Client: My target is an ARID domain-containing protein from flowering plants (Mesangiospermae): MSSDNESTPSQATVEMMATSPAKIKEYPEPLASHEVVVKDSSVFWDTLRRFHSIMSTKFMIPVIGGKELDLHVLYVEVTRRGGYEKVVVEKKWREVGGVFRFSATTTSASFVLRKHYLNLLFHYEQVHLFTARGPLLHPIGLFFFLKPSSIDYF

My starting design is a 92-residue minibinder: SLKDFIRETLERQQEYLDYWAEELGSDAIREIRELVDQARELLESDLSDEELKRKIKEIWKQQEPLARELIKEYDKQMEEEAEEDYEYEEEQ

Folding the sequences together gives this model.
């Protein structure tokens, strides 16, 4: 789809929620192409840090079991499966988590990965994989903020 | 088709509710699930497309404030849990 996102149900859904009147942040232009950020980890890390600066959001690399979480691997594994929404719908968070080899004693490993993805990578994904513009999308809104009029096209 | 569109939408919503139910435990999740169930019953009824559209739109309008409640609870929970530590699997 073109960079303007109208074909993605999640963007339309969250725009309804994100248009509440107070303060509306909007997505910036991509800092690099999806192909480049996937292939080149240094570009990924540089653009990710810059993205959080632009959005005025905290960026701290999570530590799991005494080791830093490799956010690039996480991003690649989720986006190669079509992004956050598809991983949820197709129930593939365990598969993504399997790449990291969490110990058997780690409770809710896929839950932990999902939360870090949502906190650090979800909006980056919307911009860099889907070239989304306009008001920020919310992950829950992807599924529940349907425009009542969207059904009229059928 | 209209019914295919509605069915796919409800299926995505159901997968999401099942996915989050264990973690959020919210009354909003239960109420949204009831609305999804109502929409599924409408999908299997003999309603005309016009009646189906109208009733589905009404259900989705009812769903909206509950989804906003869920979003607030989610954001609060994510903020509270940002400091938890977790362990990697040990290497041989």
């Amino acid at each position: 789809m073109s960079s303007d996102n109208e074909s993605t149900p999640s963007q339309a859904t969250v725009e309804m929620m994100a248009t509440s009147p107070a303060k509306i942040k909007e997505y910036p232009e991509p800092l690099a192409s999806h192909e480049v950020v996937v292939k080149d980890s240094s570009v990924f890390w540089d653009t990710l840090r810059r993205f959080h600066s632009i959005m005025s959001t905290k960026f701290m690399i999570p530590v799991i079991g005494g080791k830093e979480l490799d956010l690039h691997v996480l991003y690649v594994e989720v986006t190669r499966r079509g992004g956050y929404e598809k991983v949820v719908v197709e129930k593939k968070w365990r598969e993504v988590g399997g790449v990291f080899r969490f110990s058997a004693t780690t409770t809710s490993a896929s839950f932990v990965l999902r939360k870090h993805y949502l906190n650090l990578l979800f909006h980056y994904e919307q911009v860099h994989l889907f070239t989304a513009r306009g008001p920020l999308l919310h992950p829950i809104g992807l599924f529940f903020f349907l425009k009542p009029s969207s059904i009229d096209y059928f | 088709s209209l019914k295919d569109f509605i069915r796919e939408t409800l299926e995505r919503q159901q997968e999401y509710l099942d996915y989050w139910a264990e973690e959020l435990g919210s009354d909003a999740i239960r109420e949204i699930r009831e609305l999804v169930d109502q929409a599924r019953e409408l999908l299997e009824s003999d309603l005309s497309d016009e009646e189906l559209k109208r009733k589905i739109k009404e259900i989705w309008k009812q769903q909206e404030p509950l989804a906003r409640e869920l979003i607030k609870e989610y954001d609060k929970q994510m903020e509270e849990e940002a400091e938890e530590d977790y362990e990697y699997e040990e290497e041989q």

How does it sit?

Consultant: Every structure and effect on binding here is computed, not measured. Binder helices 1 and 3 hold a hydrophobic stretch of the target from Ile140 to Phe154, with help from helix 2. Helix 1 also lies against target Val88, Phe111 and Leu118, and forms salt bridges with target Glu85, Lys91 and Arg114.

Client: The first step mutates the binder with Glu23Asp and Tyr86Ile. What happens?

Consultant: Predicted binding is essentially unchanged, so the parent sequence stays. In helix 1, the shorter aspartate still touches target Phe111 and pairs with Arg114. Position 86, in helix 3, has no stable contact either way.

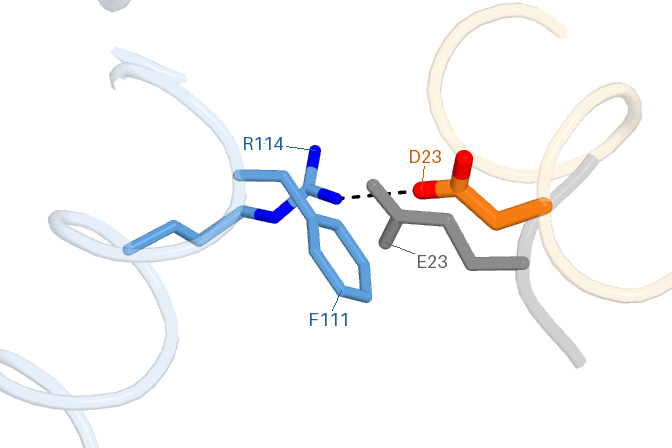
Glu23Asp beside target Phe111 and Arg114, with the old side chain gray, the new one orange and target residues blue. Here and below, any dashes link polar atoms that lie close in one sampled model; only those that persist from model to model count as bonds in the text.

Client: What about Leu17Gln, Tyr19Phe, Tyr74Glu and Tyr86Asp?

Consultant: These are predicted to weaken binding and are dropped. Leu17 touched target Phe144, Tyr19 hydrogen-bonded to target Arg114, and helix 3's Tyr74 covered target Leu118, His138 and Ile140. The variant cannot be placed reliably, but polar replacements may suit those hydrophobic surfaces poorly.

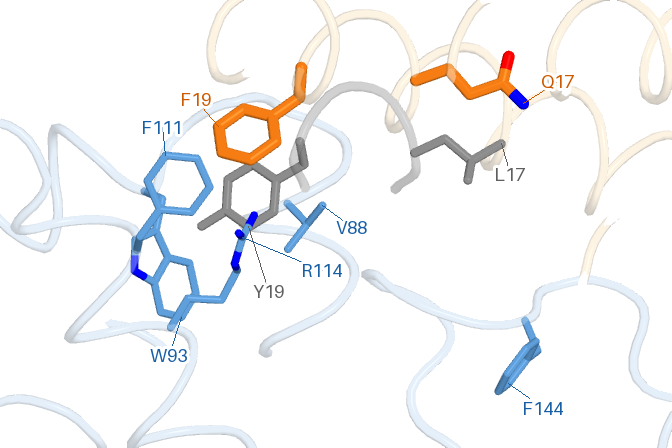
Tyr19Phe and Leu17Gln with target Val88, Trp93, Arg114 and Phe144.

Client: And Tyr16Leu with Glu23Phe?

Consultant: This pair is predicted to boost binding and enters the parent sequence. In helix 1, Leu16 keeps target Val88 and Phe143 and adds Val89, while binder Trp20 takes over target Ile140 and Phe144. Phe23 trades a salt bridge for packing against target Phe111 and Arg114, plausibly because rings pair well with both aromatics and arginine. Either mutation could be responsible.

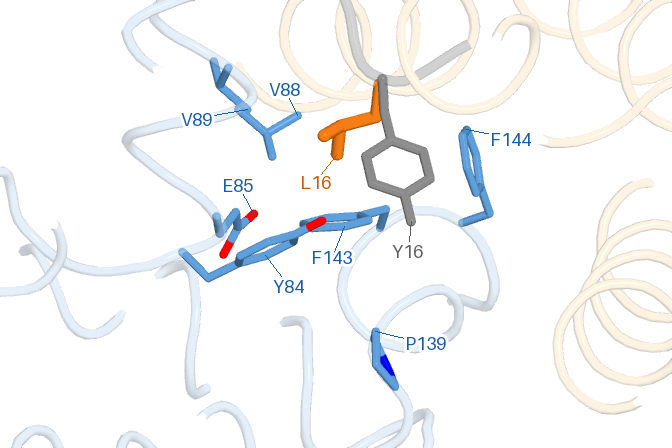
Tyr16Leu with target Val88, Val89, Phe143 and Phe144.

Client: How do Leu10Phe and Glu81Asp fare?

Consultant: Expected affinity holds level, and neither is kept. Position 10, in helix 1, stays off the interface, and Asp81 in helix 3 preserves the salt bridge to target Lys115.

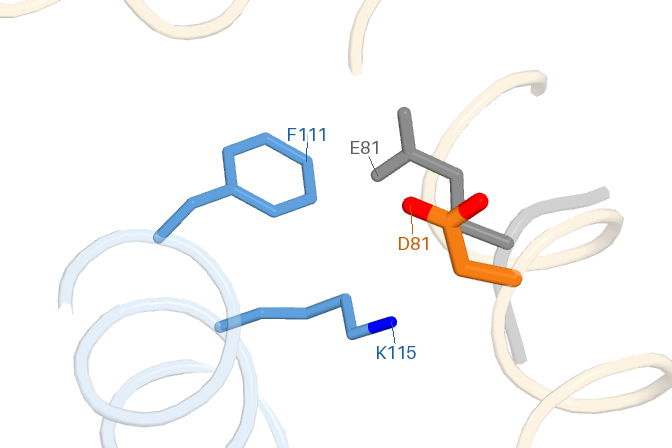
Glu81Asp with target Phe111 and Lys115.

Client: What of Tyr74His and Glu89Asn?

Consultant: They are expected to reduce affinity, so the parent sequence stands. His74 retains target His138 and Ile140 but leaves Leu118 and Pro139, while binder position 89, late in helix 3, loses target Val63. Histidine may be too polar for this patch.

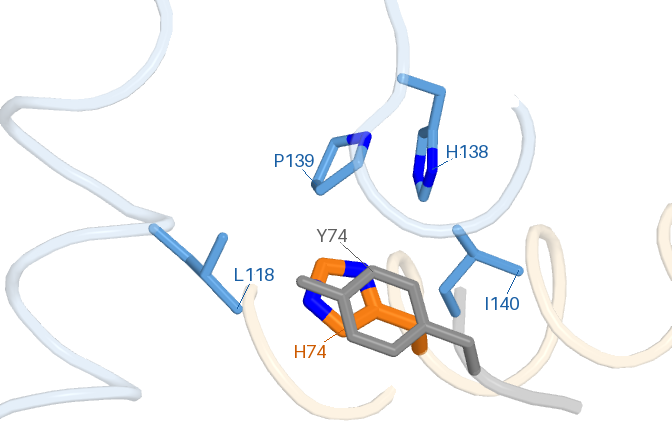
Tyr74His with target Leu118, His138, Pro139 and Ile140.

Client: And Phe5Tyr, Glu15Ala, Trp20Phe and Glu90Gln?

Consultant: Together they are predicted to strengthen binding, and all carry forward. Tyr5, early in helix 1, keeps target Ile151 and Phe154 and adds a hydrogen bond to Ser150. Ala15 exchanges a salt bridge with target Lys91 for contact with Val89. The smaller Phe20 covers just target Leu118 and Ile140, and binder Gln13 regains a backbone hydrogen bond to target Phe143. Position 90 makes no lasting contact. Helix 1 may fit more snugly, though no mutation is isolated.

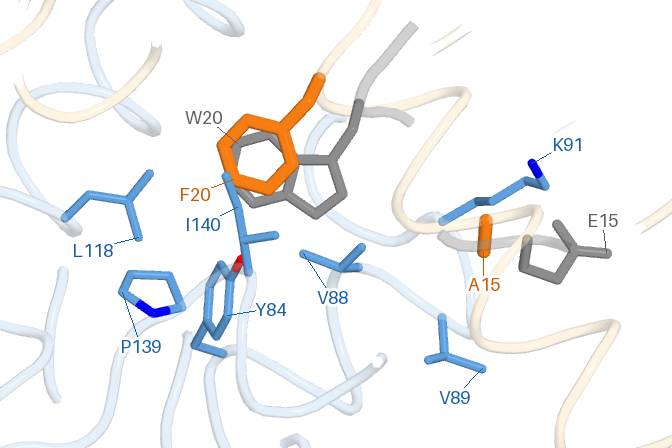
Trp20Phe and Glu15Ala with target Val89, Lys91, Leu118 and Ile140.

Client: What do Ala15Asn and Ile71Lys do?

Consultant: They are predicted to diminish binding sharply and are discarded. Asn15 adds a hydrogen bond to target Val89's backbone, but in helix 3 both Lys71 and Ala67 lose target Phe145. A charge beside that hydrophobic ring may be costly.

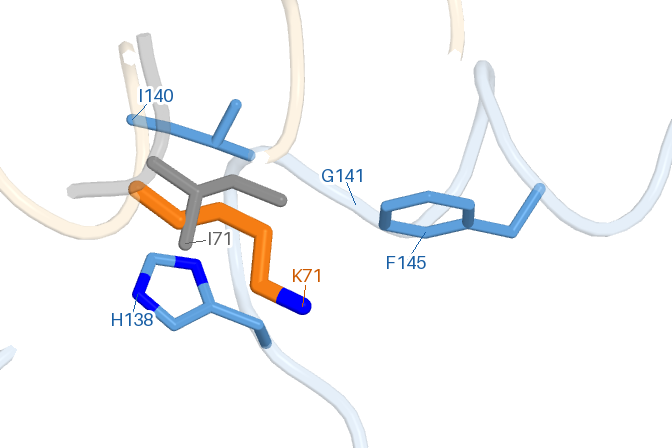
Ile71Lys with target His138, Ile140 and Phe145.

Client: How about Arg12Leu with Asp75Tyr?

Consultant: This step is expected to reduce affinity greatly and is not kept. It removes helix 1's salt bridge from Arg12 to target Glu85 and replaces Asp75, helix 3's hydrogen-bond partner for target His138. Those polar links may help position the binder, whose placement is now uncertain.

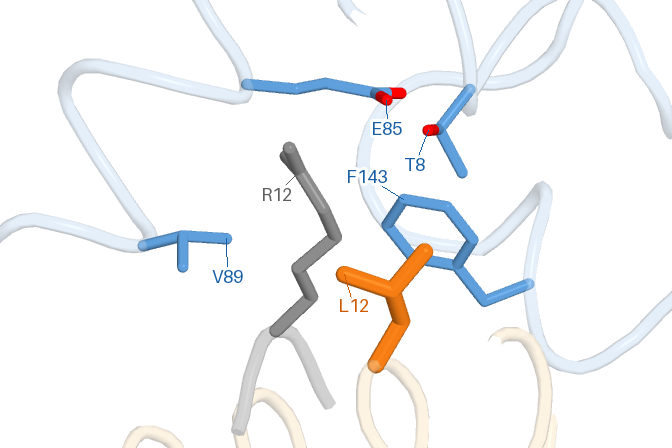
Arg12Leu with target Glu85, Val89 and Phe143.

Client: And Thr9Val, Leu16Glu, Glu22Leu and Asp75Ala?

Consultant: Binding is predicted to weaken severely, leaving the parent sequence in place. Thr9 only grazed target Leu146, but Leu16 sat among target Ile140, Phe143 and Phe144, probably a poor home for a carboxylate. The acids that engaged target Arg114 and His138 also go. No dependable arrangement emerges to separate these explanations.

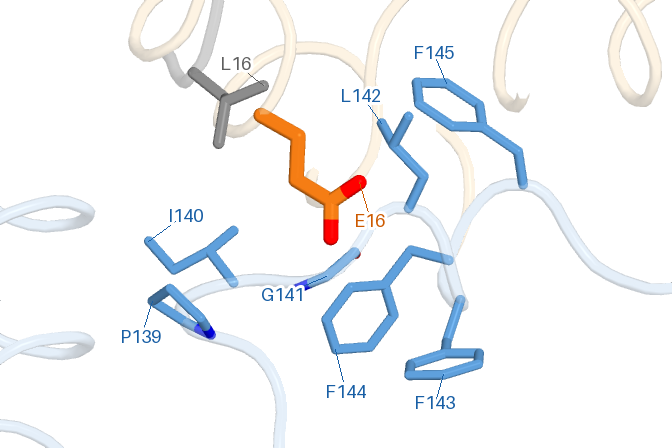
Leu16Glu with target Ile140, Phe143 and Phe144.

Client: What follows from Glu22Met, Lys53Leu, Gln63Tyr and Ala82Val?

Consultant: The set is predicted to diminish binding greatly and is dropped. Met22 touches target Arg114 without the salt bridge. In helix 3, Leu53 loses a hydrogen bond to target Phe154's backbone, Tyr63 moves from target Phe144 to Phe145, and Val82 brushes target Asn119. The whole binder shifts, obscuring the cause.

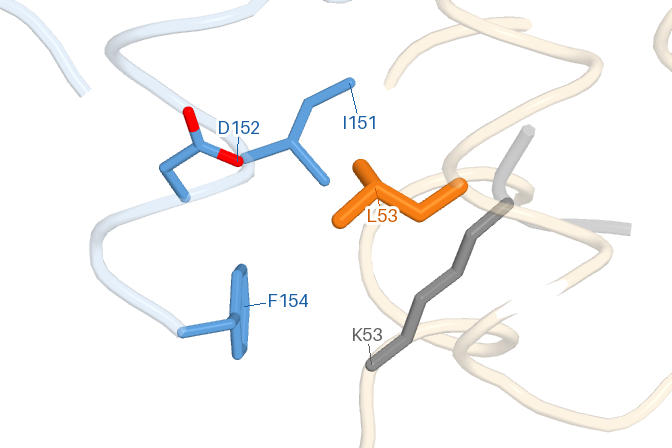
Lys53Leu with target Ile151, Asp152 and Phe154.

Client: What about Leu10Phe with Tyr74Phe?

Consultant: These are expected to enhance affinity, and both join the parent sequence. Phe74 keeps target His138 and Ile140 and adds Leu118, which binder Phe23 now reaches too. Phe10 remains off the interface and appeared in a neutral step earlier, so shedding a hydroxyl on a hydrophobic patch is the likelier cause.

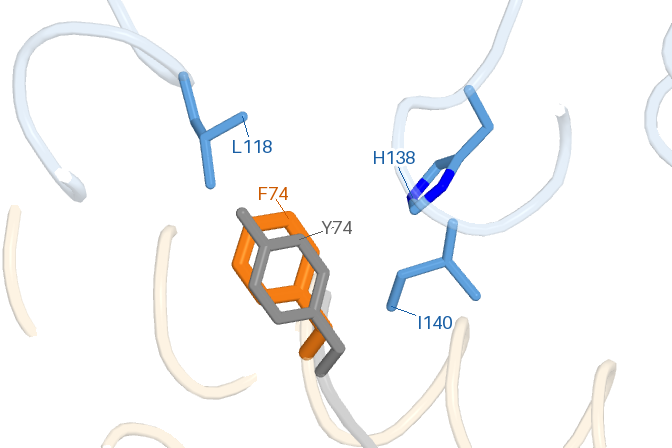
Tyr74Phe with target Leu118, His138 and Ile140.

Client: And Ile71Ser with Phe74Leu?

Consultant: Predicted binding hardly moves, and neither is adopted. Ser71 keeps target His138 but gives up Met16, Ile140 and Phe145, while Leu74 holds only target Ile140. The contacts don't explain why so much packing is dispensable.

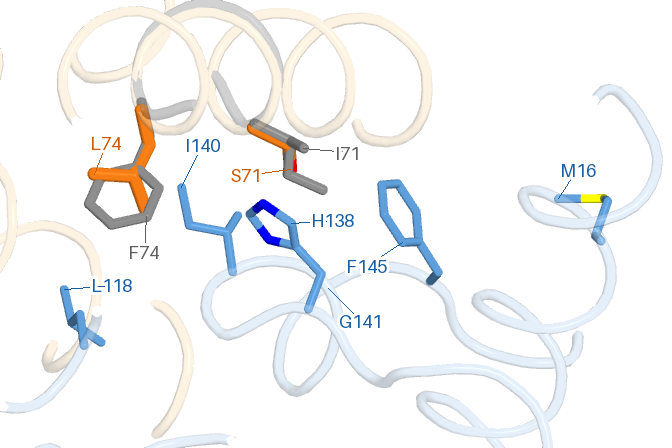
Ile71Ser and Phe74Leu with target Leu118, His138, Ile140 and Phe145.

Client: How do Arg12Thr and Glu22Tyr fare?

Consultant: They are predicted to weaken binding and are set aside. Thr12 still touches target Val89 and Phe143 but cannot form the salt bridge to Glu85, and Tyr22 lets go of target Arg114. Lost charge pairing is a plausible reason.

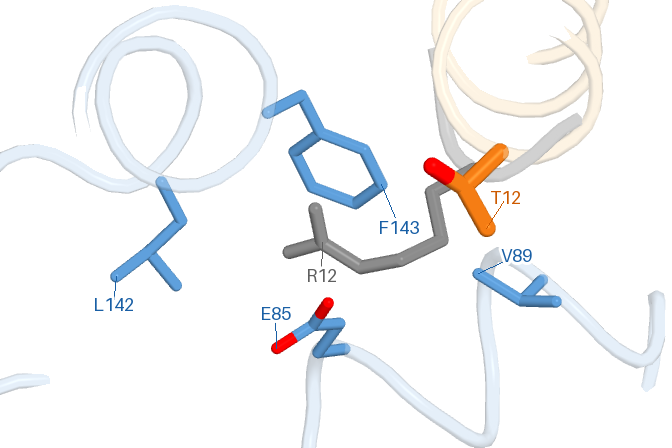
Arg12Thr with target Glu85, Val89 and Phe143.

Client: What of Tyr5Trp and Lys53Tyr?

Consultant: No real change in affinity is expected, so the parent sequence stays. The binder repositions, and both residues lose their hold on the target's end, around Ile151 and Phe154. Those contacts may be less essential than they look.

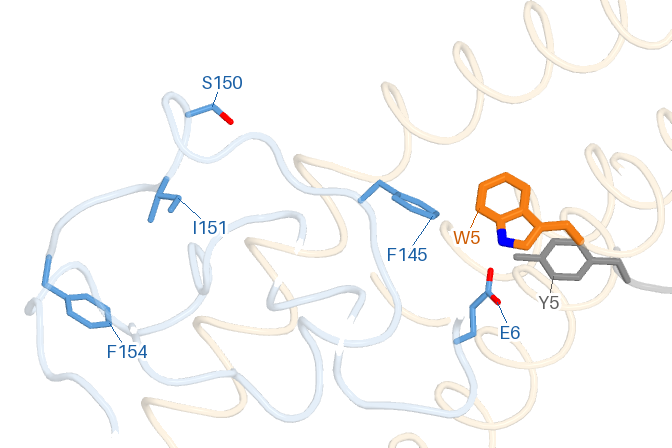
Tyr5Trp with target Ser150, Ile151 and Phe154.

Client: And Tyr5Asp with Gln13Leu?

Consultant: This pair is predicted to diminish binding steeply and is rejected. Asp5 swaps packing against target Ile151 and Phe154 for hydrogen bonds to Ser149 and Ser150. Leu13 loses target Phe143 and Phe144, including the backbone hydrogen bond. Since position 5 tolerated losing its contacts before, I suspect Gln13Leu, although the new charge could also matter.

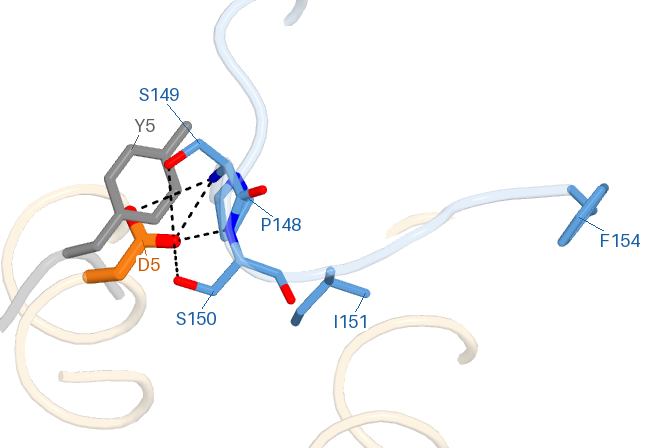
Tyr5Asp with target Ser149, Ser150, Ile151 and Phe154.

Client: What do Arg12Ala and Ile71Tyr do?

Consultant: They are expected to reduce affinity sharply, and neither stays. Ala12 keeps target Phe143 but loses Glu85 and Val89. Tyr71 retains most of isoleucine's partners, exchanging target Met16 for Gly141. The missing salt bridge, the bulkier ring or both may be responsible.

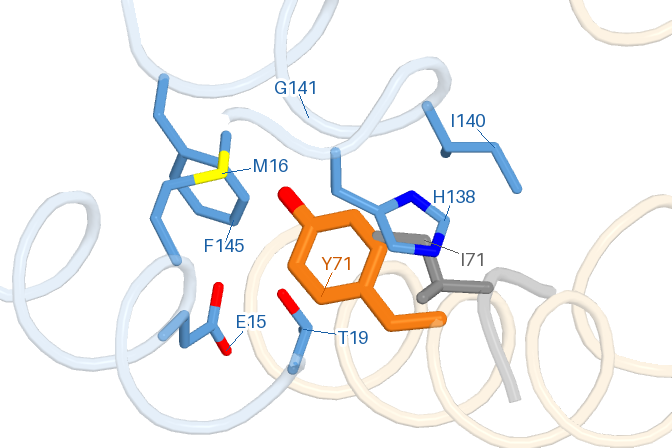
Ile71Tyr with target Met16, His138, Ile140, Gly141 and Phe145.

Client: How about Glu11Gln, Tyr19His, Phe23Leu and Trp60Met?

Consultant: Binding is predicted to weaken, so the parent sequence holds. Gln11 is off the interface, and His19 keeps tyrosine's neighbors, hydrogen-bonding to target Tyr84 and Arg114. Leu23 retains target Phe111 but loses Arg114, Lys115 and Leu118, while Met60 in helix 3 loses target Ile151. Broad rings may cover these surfaces better.

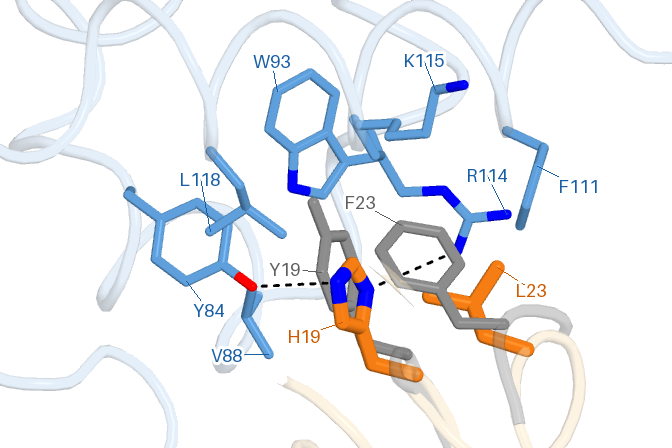
Tyr19His and Phe23Leu with target Tyr84, Trp93, Phe111, Arg114 and Leu118.

Client: And Leu16Ala, Ala67Gln, Leu70Gln and Asp85Arg?

Consultant: These are predicted to diminish binding and are left out. Ala16 keeps only target Phe143, Gln70 leaves target Ile140, and binder Gln13 loses its hydrogen bond. Gln67 gains a hydrogen bond to target Phe145's backbone and Arg85 reaches target His116, apparently too little to offset the thinner hydrophobic packing.

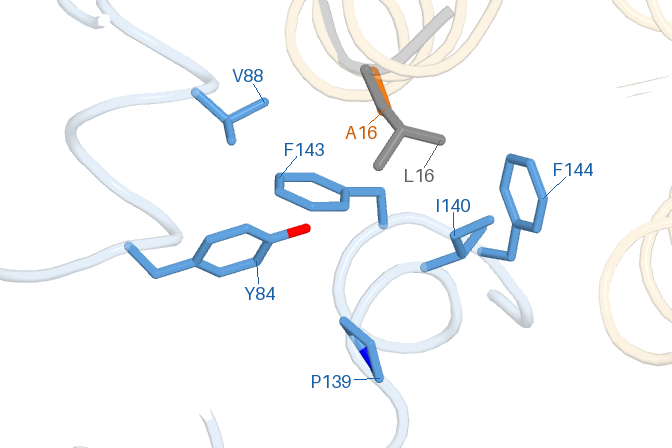
Leu16Ala with target Ile140, Phe143 and Phe144.

Client: Which design comes out best?

Consultant: The one carrying Phe5Tyr, Leu10Phe, Glu15Ala, Tyr16Leu, Trp20Phe, Glu23Phe, Tyr74Phe and Glu90Gln. Together they are predicted to strengthen binding greatly over the start, with a confidently modelled interface.

Its sequence is: SLKDYIRETFERQQALLDYFAEFLGSDAIREIRELVDQARELLESDLSDEELKRKIKEIWKQQEPLARELIKEFDKQMEEEAEEDYEYEQEQ

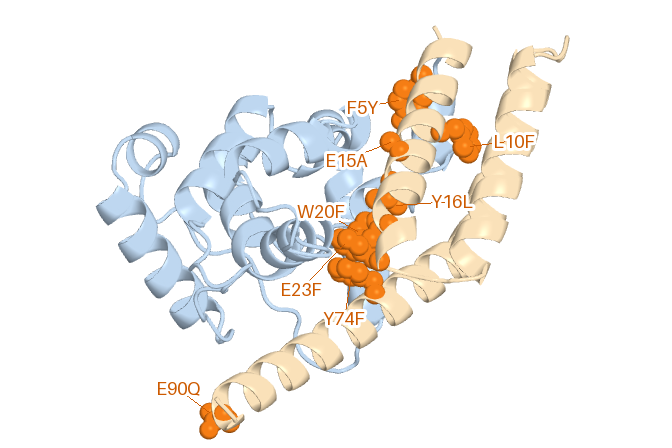
The final complex, with the target pale blue, the binder pale orange and side chains that differ from the start as orange spheres.

Client: So what does this target want from a binder?

Consultant: The predictions favor hydrophobic cover for target Phe111, Leu118, Ile140, Phe143 and Phe144. On the binder, that means leucine at 16, phenylalanine at 20 and 23, and a nonpolar residue at 74, with Tyr19 and Trp60 extending the packing. Around these, they favor keeping the polar links: Arg12 to target Glu85, Gln13 to target Phe143's backbone, Glu22 to target Arg114, and Asp75 to target His138.

They disfavor charged or tiny residues at binder position 16, glutamate or histidine at 74, and lysine or tyrosine at 71, where isoleucine or serine is accepted. Extra hydrogen bonds do not reliably make up for lost packing. Because the mutations came in groups, each preference remains an inference.